# Mutational analysis of a minibinder against a Rhodococcus DRTGG domain-containing protein

The target is a DRTGG domain-containing protein from Rhodococcus.

Target sequence: MTISAEVNCVETASRTRRVLFVGRPGAGTELTRWVALRQWASDRGIESITECEGDVVCAIATEDVLDGLCSPSDAMAMQLARARGVPCVGVRDAHVLQDAI

Starting binder sequence: SELERLIKIGEELLEILEQILQTEEEQEEVETMKNQFSFLAREGDIELMIKFIKYMIEIIKENQ

Folding the sequences together gives this model.
């Protein structure tokens, strides 16, 4: 039983879907939508990450990141996501992806 | 700790918001904000907690 539980934990972690969050949300609507997306992921066992590692199913980026107004680390995360074929959407459009994943 | 101080500040601001935002729609928004701040506190996300606190302060200023 303990071995089985540990194996299931490893399998769950290996198969844990991840959502990459890129950027720093602006105040107001972008912030509240960002937090709602973080809650949505948490409620479904989807890990929220800031570096593109593991099984990343999508990337959610702030408006500034989509406009290219971002830190070097944000740009690197986006480049890696793009190289891995990870779909990327803005915070405002992420609701559409919630239905697909 | 910084986390405990931010929690206290956020809870005080949420009480103020609950008192000044009185329509049914506004009360629903306050409840949503309570849930979101509580989530950030459980995550220990100091940076977003500070940003959320600043957001609540702006709402209070706009409604006084």
């Amino acid at each position: 039983m303990t071995i089985s539980a540990e194996v299931n934990c490893v399998e769950t972690a290996s198969r844990t879907r991840r959502v990459l969050f890129v950027g720093r949300p602006g105040a107001g609507t972008e912030l509240t939508r960002w937090v709602a997306l973080r809650q949505w992921a948490s409620d479904r066992g989807i890990e929220s990450i800031t570096e593109c590692e593991g099984d990343v199913v999508c990337a959610i980026a702030t408006e500034d990141v989509l406009d290219g107004l971002c830190s070097p680390s944000d740009a690197m995360a986006m480049q890696l996501a793009r190289a891995r074929g990870v779909p990327c959407v803005g915070v405002r459009d992420a609701h559409v992806l919630q239905d697909a994943i | 700790s910084e986390l405990e101080r931010l929690i206290k500040i956020g809870e005080e601001l949420l009480e103020i918001l609950e008192q000044i935002l009185q329509t049914e729609e506004e009360q629903e928004e306050v409840e949503t904000m309570k849930n979101q701040f509580s989530f950030l506190a459980r995550e220990g996300d100091i940076e977003l907690m500070i940003k959320f606190i600043k957001y609540m302060i702006e709402i209070i200023k706009e409604n006084q």

However plausible they seem, all structures and binding effects below are computed rather than measured.

## 1. F39→N + Y55→Q

The starting design is the first parent. Its F39, on helix 2, packs against target R38, Q39 and S42, while Y55, on helix 3, lies against target G28 and T32. With both replaced by amides, the variant is predicted to bind far more weakly, and no reliable binding arrangement emerges. Losing two broad aromatic surfaces is a likely cause, though their contributions cannot be separated.

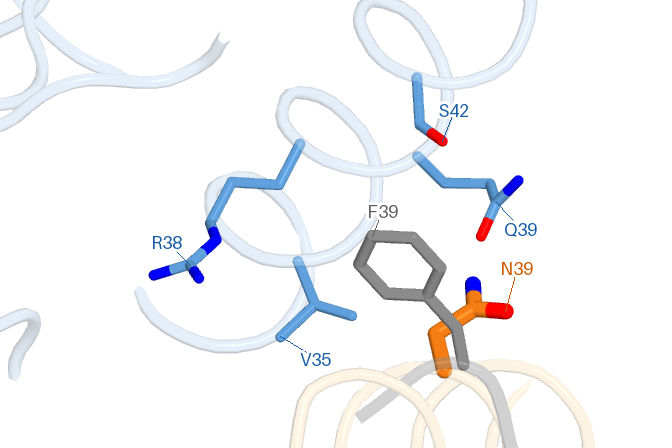
F39→N beside target V35, R38, Q39 and S42, with the old side chain in gray, the new one in orange and target residues in blue. Dashes in these pictures mark polar contacts in a single prediction; the discussion ignores those that don't recur across predictions.

## 2. F39→N + F52→I

Here F39→N is paired with a mutation at binder F52, a helix 3 residue that touches target L31. The variant underperforms badly in silico, and its placement on the target is uncertain. Isoleucine preserves the hydrophobic character of position 52, so suspicion falls on the mutation shared with variant 1, although neither variant isolates it.

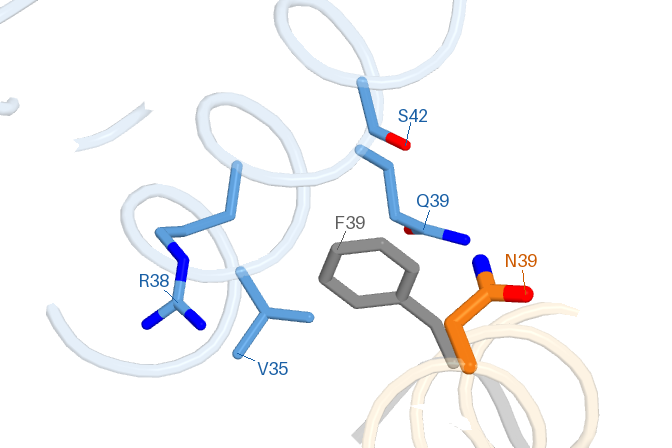
F39→N near target V35, R38, Q39 and S42, with the variant superposed on the parent's pose.

## 3. F39→Y

This mutation adds only a hydroxyl to the binder ring that rests on target R38, Q39 and S42. The modelled interaction gets weaker, again without a dependable pose. Aromatic character alone is apparently insufficient: the site may lack room for the hydroxyl, or a partner to compensate for its loss of water.

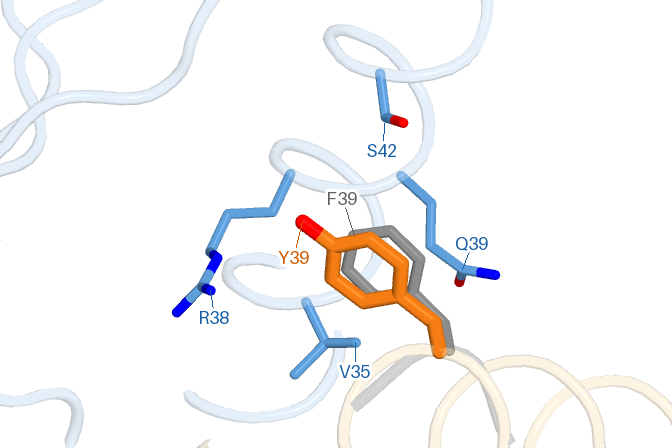
F39→Y with target V35, R38, Q39 and S42.

## 4. Q36→L

Binder Q36, on helix 2, hydrogen-bonds to the backbone of target T32 and touches target V35. Leucine here gives a far better predicted binder, which becomes the parent.

L36 gives up the hydrogen bond but packs against target T32, V35 and A36. Elsewhere, binder N35 gains a hydrogen bond to target Q39, and binder F52 reaches target T32. This stretch of target helix is rich in methyl groups, which probably suit a well-fitting hydrocarbon better than an amide.

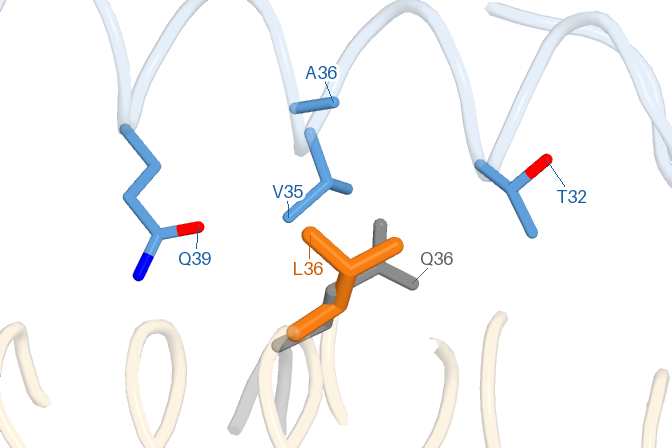
Q36→L with target T32, V35, A36 and Q39.

## 5. F39→N + L48→K

In the new parent, F39 still covers target R38, Q39 and S42, whereas L48, on helix 3, only grazes target P25, L31, W34 and R38. Predicted binding drops sharply in the double mutant, which has no well-defined pose. Lysine would bring positive charge into largely nonpolar surroundings near an arginine, but the loss of F39 could be explanation enough.

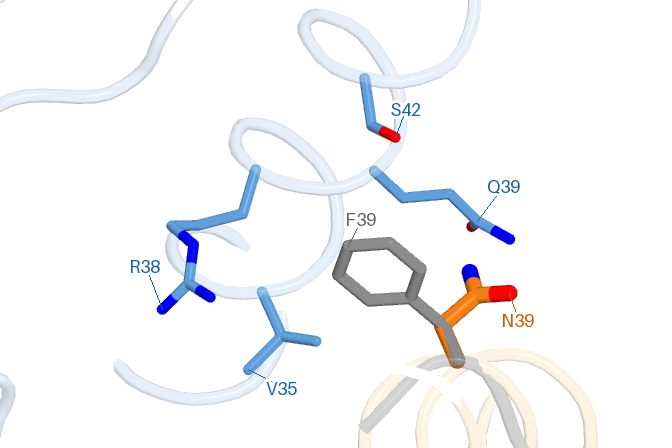
F39→N near target V35, R38, Q39 and S42, with the variant overlaid on the earlier pose.

## 6. L36→N + K51→Q

Binder L36 contacts target T32, V35 and A36. K51, on helix 3, packs against target L31 and hydrogen-bonds to the backbone of target P25. Substituting amides for both makes a much poorer predicted binder that cannot be placed with confidence. Returning a polar group to position 36 plausibly undoes the gain of variant 4, while the effect of Q51 remains unresolved.

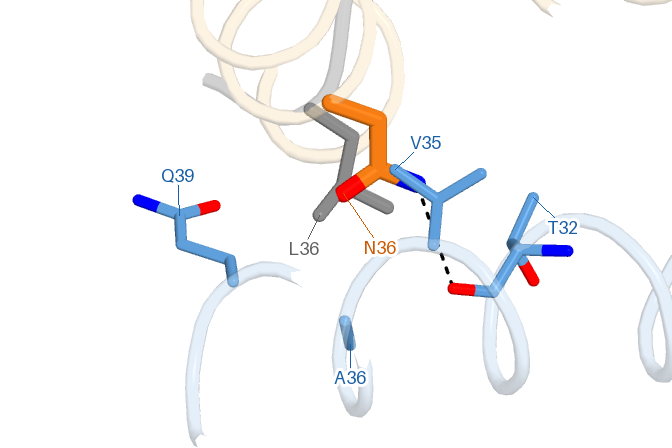
L36→N with target T32, V35, A36 and Q39.

## 7. K51→Y

The binder lysine that meets target P25 and L31 now changes alone, to tyrosine. This variant underperforms the parent in silico.

Y51 nevertheless hydrogen-bonds to the backbone of target P25 and A27 and packs on P25 and L31, and binder Y55 also gains contact with target L31. These contacts do not explain the result. A bulky, rigid ring may simply be awkward to accommodate beside the target loop.

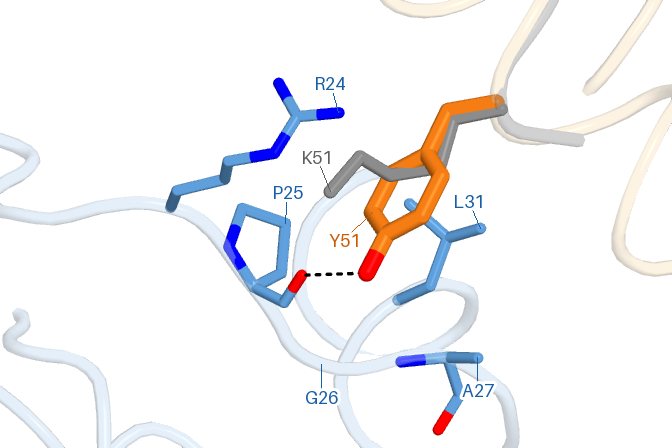
K51→Y with target R24, P25, G26, A27 and L31.

## 8. L40→F

Binder L40, on helix 2, rests against target V35. Enlarging it to phenylalanine is predicted to weaken binding greatly. The binder adopts a different pose, in which F40 merely brushes target V57. The likely interpretation is that the ring does not fit the space leucine occupied, so the original arrangement is lost.

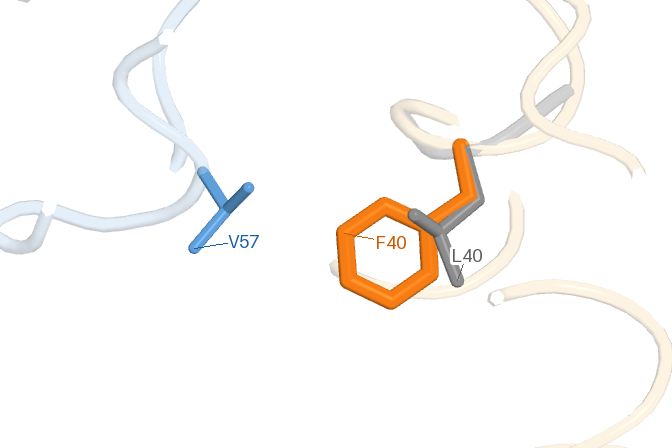
L40→F near target V57, with the parent binder superposed on the new pose.

## 9. L36→M

Methionine, similar in size but unbranched, replaces the binder leucine lying on target T32, V35 and A36. The modelled interaction becomes much weaker.

M36 touches the same three residues, but binder N35 loses its hydrogen bond to target Q39 and binder F52 no longer packs on target T32. Both contacts arrived with L36, which suggests that leucine's shape helps seat the neighbouring residues in a way that hydrophobicity alone cannot.

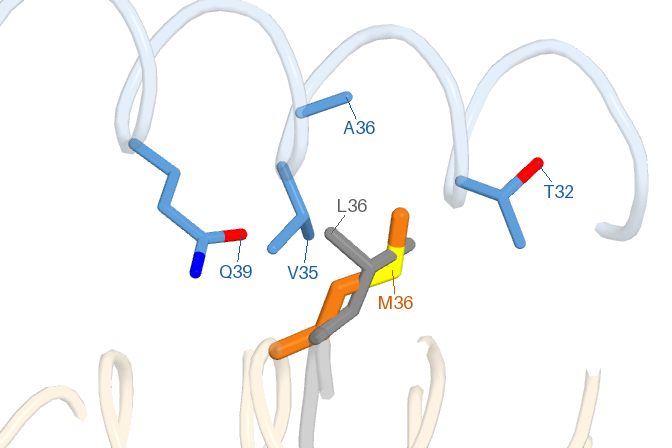
L36→M with target T32, V35, A36 and Q39.

## 10. K51→M

Methionine is next placed at binder position 51, where lysine hydrogen-bonds to the target P25 backbone and leans on target L31. The variant is predicted to bind more tightly and is carried forward as the parent.

M51 makes no such hydrogen bond, but packs against target R24, P25 and L31, while binder L48 gains contact with target W34. Methionine probably succeeds by keeping lysine's slender flexibility, which tyrosine lacks, while removing a positive charge close to the target arginine.

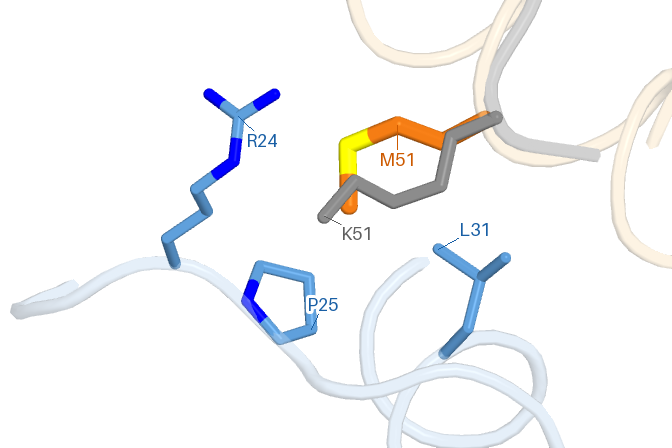
K51→M with target R24, P25 and L31.

## 11. L40→F + L48→V

Two binder leucines change together: L40, which touches target V35, and L48, now against target W34. The result is a far poorer predicted binder with no trustworthy pose. Valine may be too short to reach the tryptophan, but L40→F was already very damaging alone, so little can be concluded about position 48.

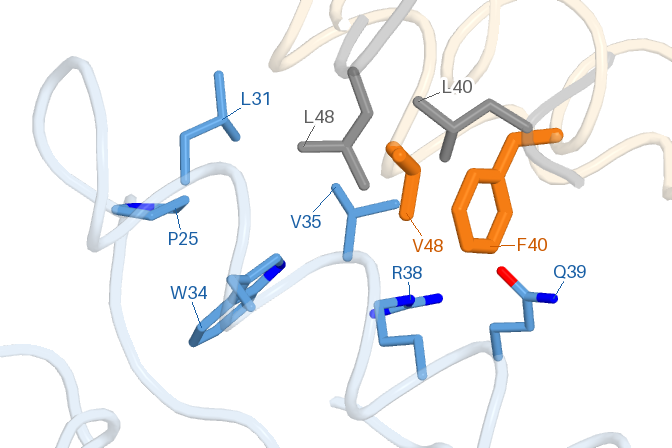
L40→F + L48→V with target P25, L31, W34, V35, R38 and Q39.

## 12. F39→A

Alanine reduces binder F39 to a methyl group, removing the ring that spans target R38, Q39 and S42. The variant falls far behind the parent in silico, and its binding mode is unresolved. Alanine is well suited to helices, so the loss most likely reflects missing packing surface. Even polar target residues offer such surface, through the carbon portions of their side chains.

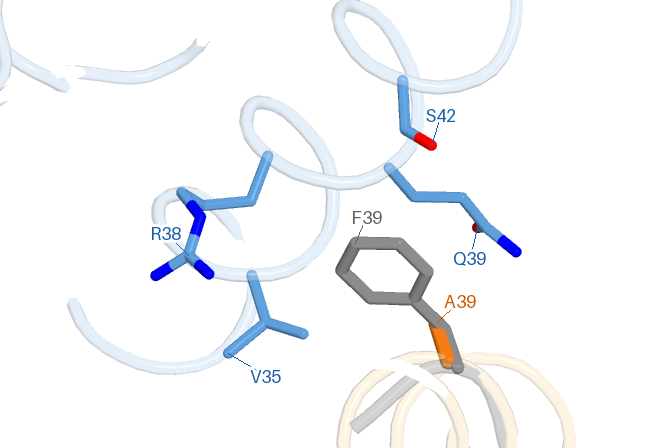
F39→A near target V35, R38, Q39 and S42, with the variant placed in the parent's pose.

## 13. L40→I

Binder L40, the partner of target V35, is exchanged for its isomer. Predicted binding is weaker than the parent's.

I40 still packs on target V35, which binder L48 now also touches, and binder Y55 gains contacts with target A27 and L31. The added contacts leave the decline unexplained. Isoleucine branches closer to the backbone, which may make it less comfortable in this helix or subtly alter the fit.

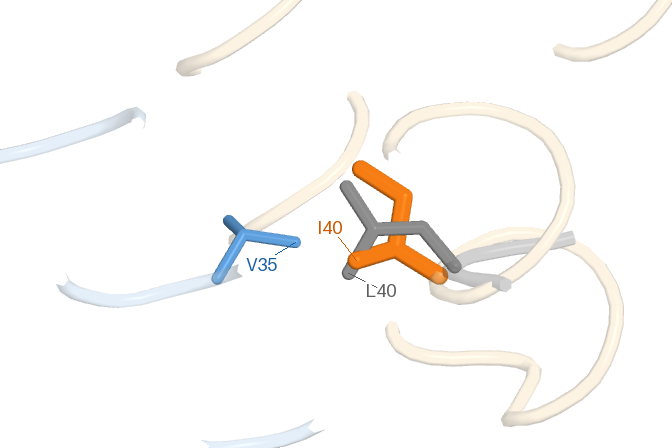
L40→I with target V35.

## 14. F52→M + Y55→D

Both mutations remove aromatic rings from binder helix 3. In the parent, F52 contacts target L31, T32 and V35, and Y55 covers target G28 and T32. The variant outperforms the parent in silico and takes its place.

M52 packs only on target L31, while D55 touches target A27 and hydrogen-bonds to the backbone of G28. A short carboxylate can accept a hydrogen bond from an exposed backbone amide, and smaller side chains may let the helix settle against this loop. Either mutation, or both, could be responsible.

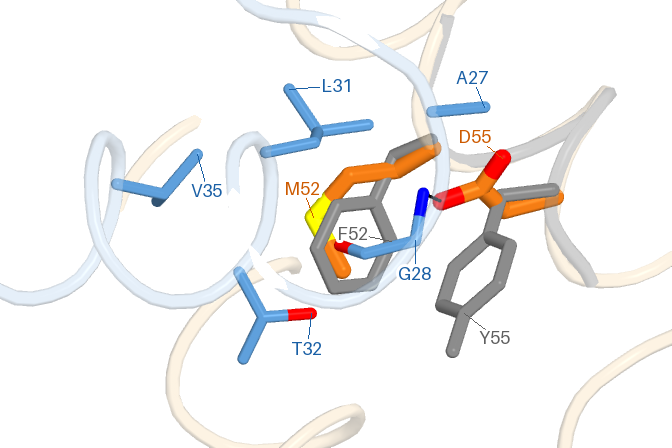
F52→M + Y55→D with target A27, G28, L31, T32 and V35.

## 15. N35→Q

Binder N35, on helix 2, hydrogen-bonds to target Q39. Lengthening it by one methylene leaves the modelled interaction essentially unchanged, and the parent is retained. Q35 makes only glancing contact with target Q39, so the hydrogen bond appears to contribute little, perhaps because water can satisfy both amides equally well.

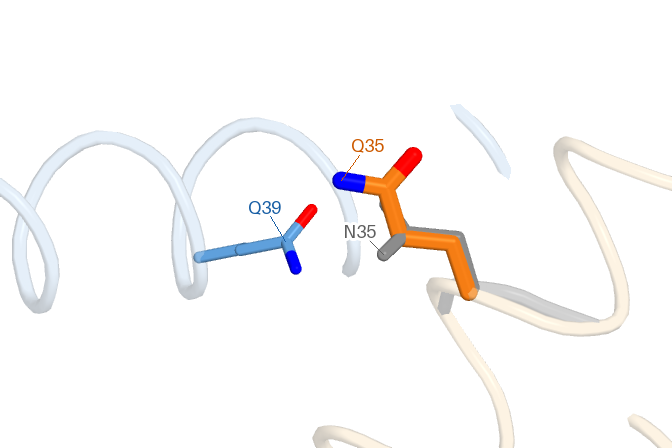
N35→Q with target Q39.

## 16. L36→I

In the current parent, L36 packs against target T32, V35, A36 and Q39. With isoleucine in its place, the binder is predicted to bind far more weakly and lacks a credible pose. Since size and hydrophobicity hardly change, the position of the branch probably matters. Together with the methionine result, this points to a close steric preference for leucine.

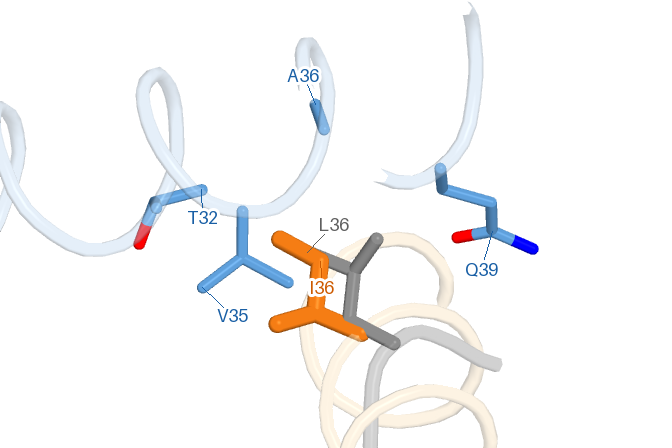
L36→I with target T32, V35, A36 and Q39.

## 17. F39→H + L48→Y

Histidine replaces the binder phenylalanine on target R38, Q39 and S42, and tyrosine replaces the leucine beside target W34. The pair underperforms by a wide margin in silico, leaving the binder's position in doubt. Histidine offers a smaller, more polar ring, and tyrosine may crowd the tryptophan, but the two effects are confounded.

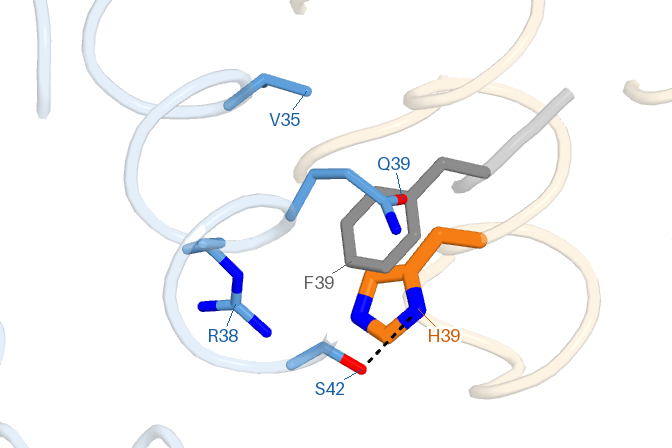
F39→H with target V35, R38, Q39 and S42.

## 18. F39→L

Leucine keeps binder position 39 hydrophobic but removes the flat ring lying against target R38, Q39 and S42. The modelled interaction weakens drastically, and no convincing pose is found. Alongside the alanine and tyrosine results, this suggests that the site requires a broad, flat side chain without a polar tip.

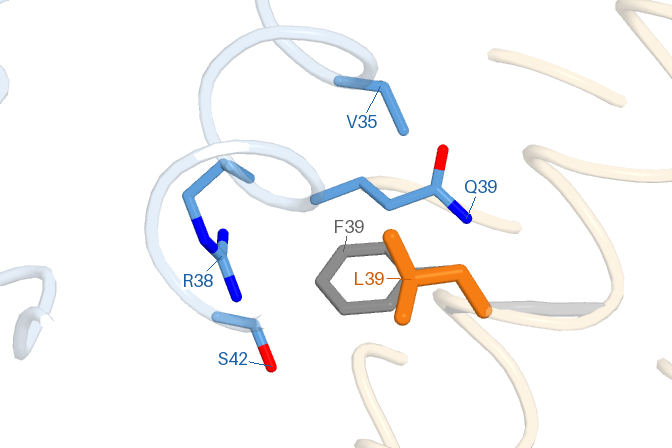
F39→L near target V35, R38, Q39 and S42, with the variant aligned to the earlier pose.

## 19. E47→I

Binder E47, on helix 3, forms a salt bridge with target R24. Replacing it with isoleucine gives about the same predicted binding, so the parent stays. I47 has no persistent contact with the target. The salt bridge thus seems dispensable, as is common for ion pairs exposed to solvent.

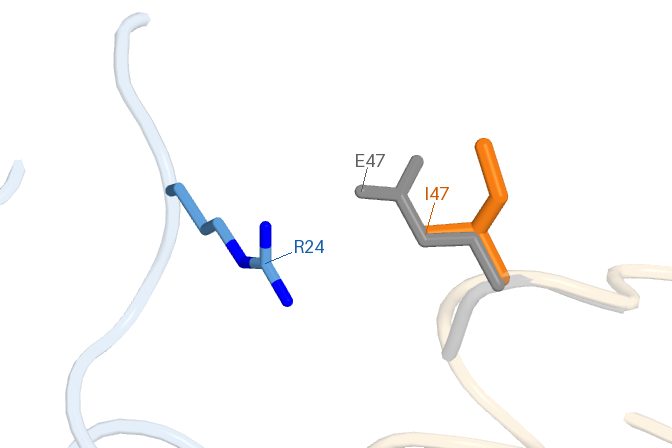
E47→I with target R24.

## The best design and the target's preferences

The best design is variant 14, which carries Q36→L + K51→M + F52→M + Y55→D. It is a far better predicted binder than the starting design, and its interface is modelled with confidence.

Final binder sequence: SELERLIKIGEELLEILEQILQTEEEQEEVETMKNLFSFLAREGDIELMIMMIKDMIEIIKENQ

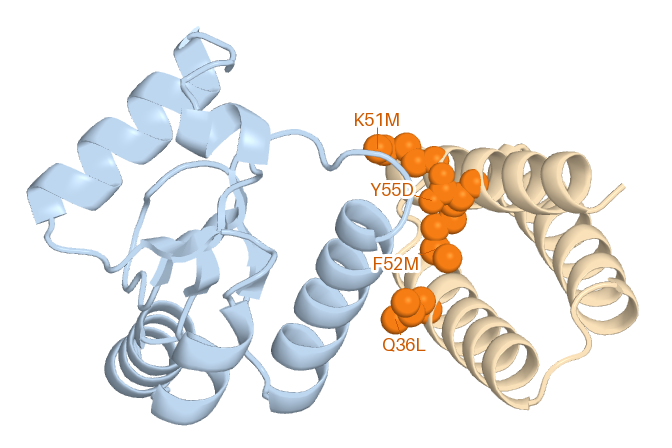
The final complex, with the target in pale blue, the binder in pale orange and side chains that differ from the start as orange spheres.

The predictions favor a precisely shaped hydrophobic face on binder helix 2. Position 36 calls for leucine against target T32, V35, A36 and Q39, position 39 for phenylalanine across target R38, Q39 and S42, and position 40 for leucine on target V35.

On helix 3, they favor a flexible, uncharged methionine at position 51 against target R24, P25 and L31. They also favor M52 on target L31 combined with D55 at the target's A27–G28 loop, a benefit shown only for the pair. Binder L48 packs on target W34 and is reasonable to keep, though it was never changed alone. The polar contacts from binder N35 and E47 appear optional, while the salt bridge from binder loop residue D45 to target R38 remains untested.

The predictions argue against polar residues at binder position 36, bulky rings at 40 or 51, and any of the tested replacements for F39. Even conservative exchanges at 36 and 40 are unfavorable, so on this target the fit of a side chain appears to matter more than hydrophobicity alone or the number of contacts it makes.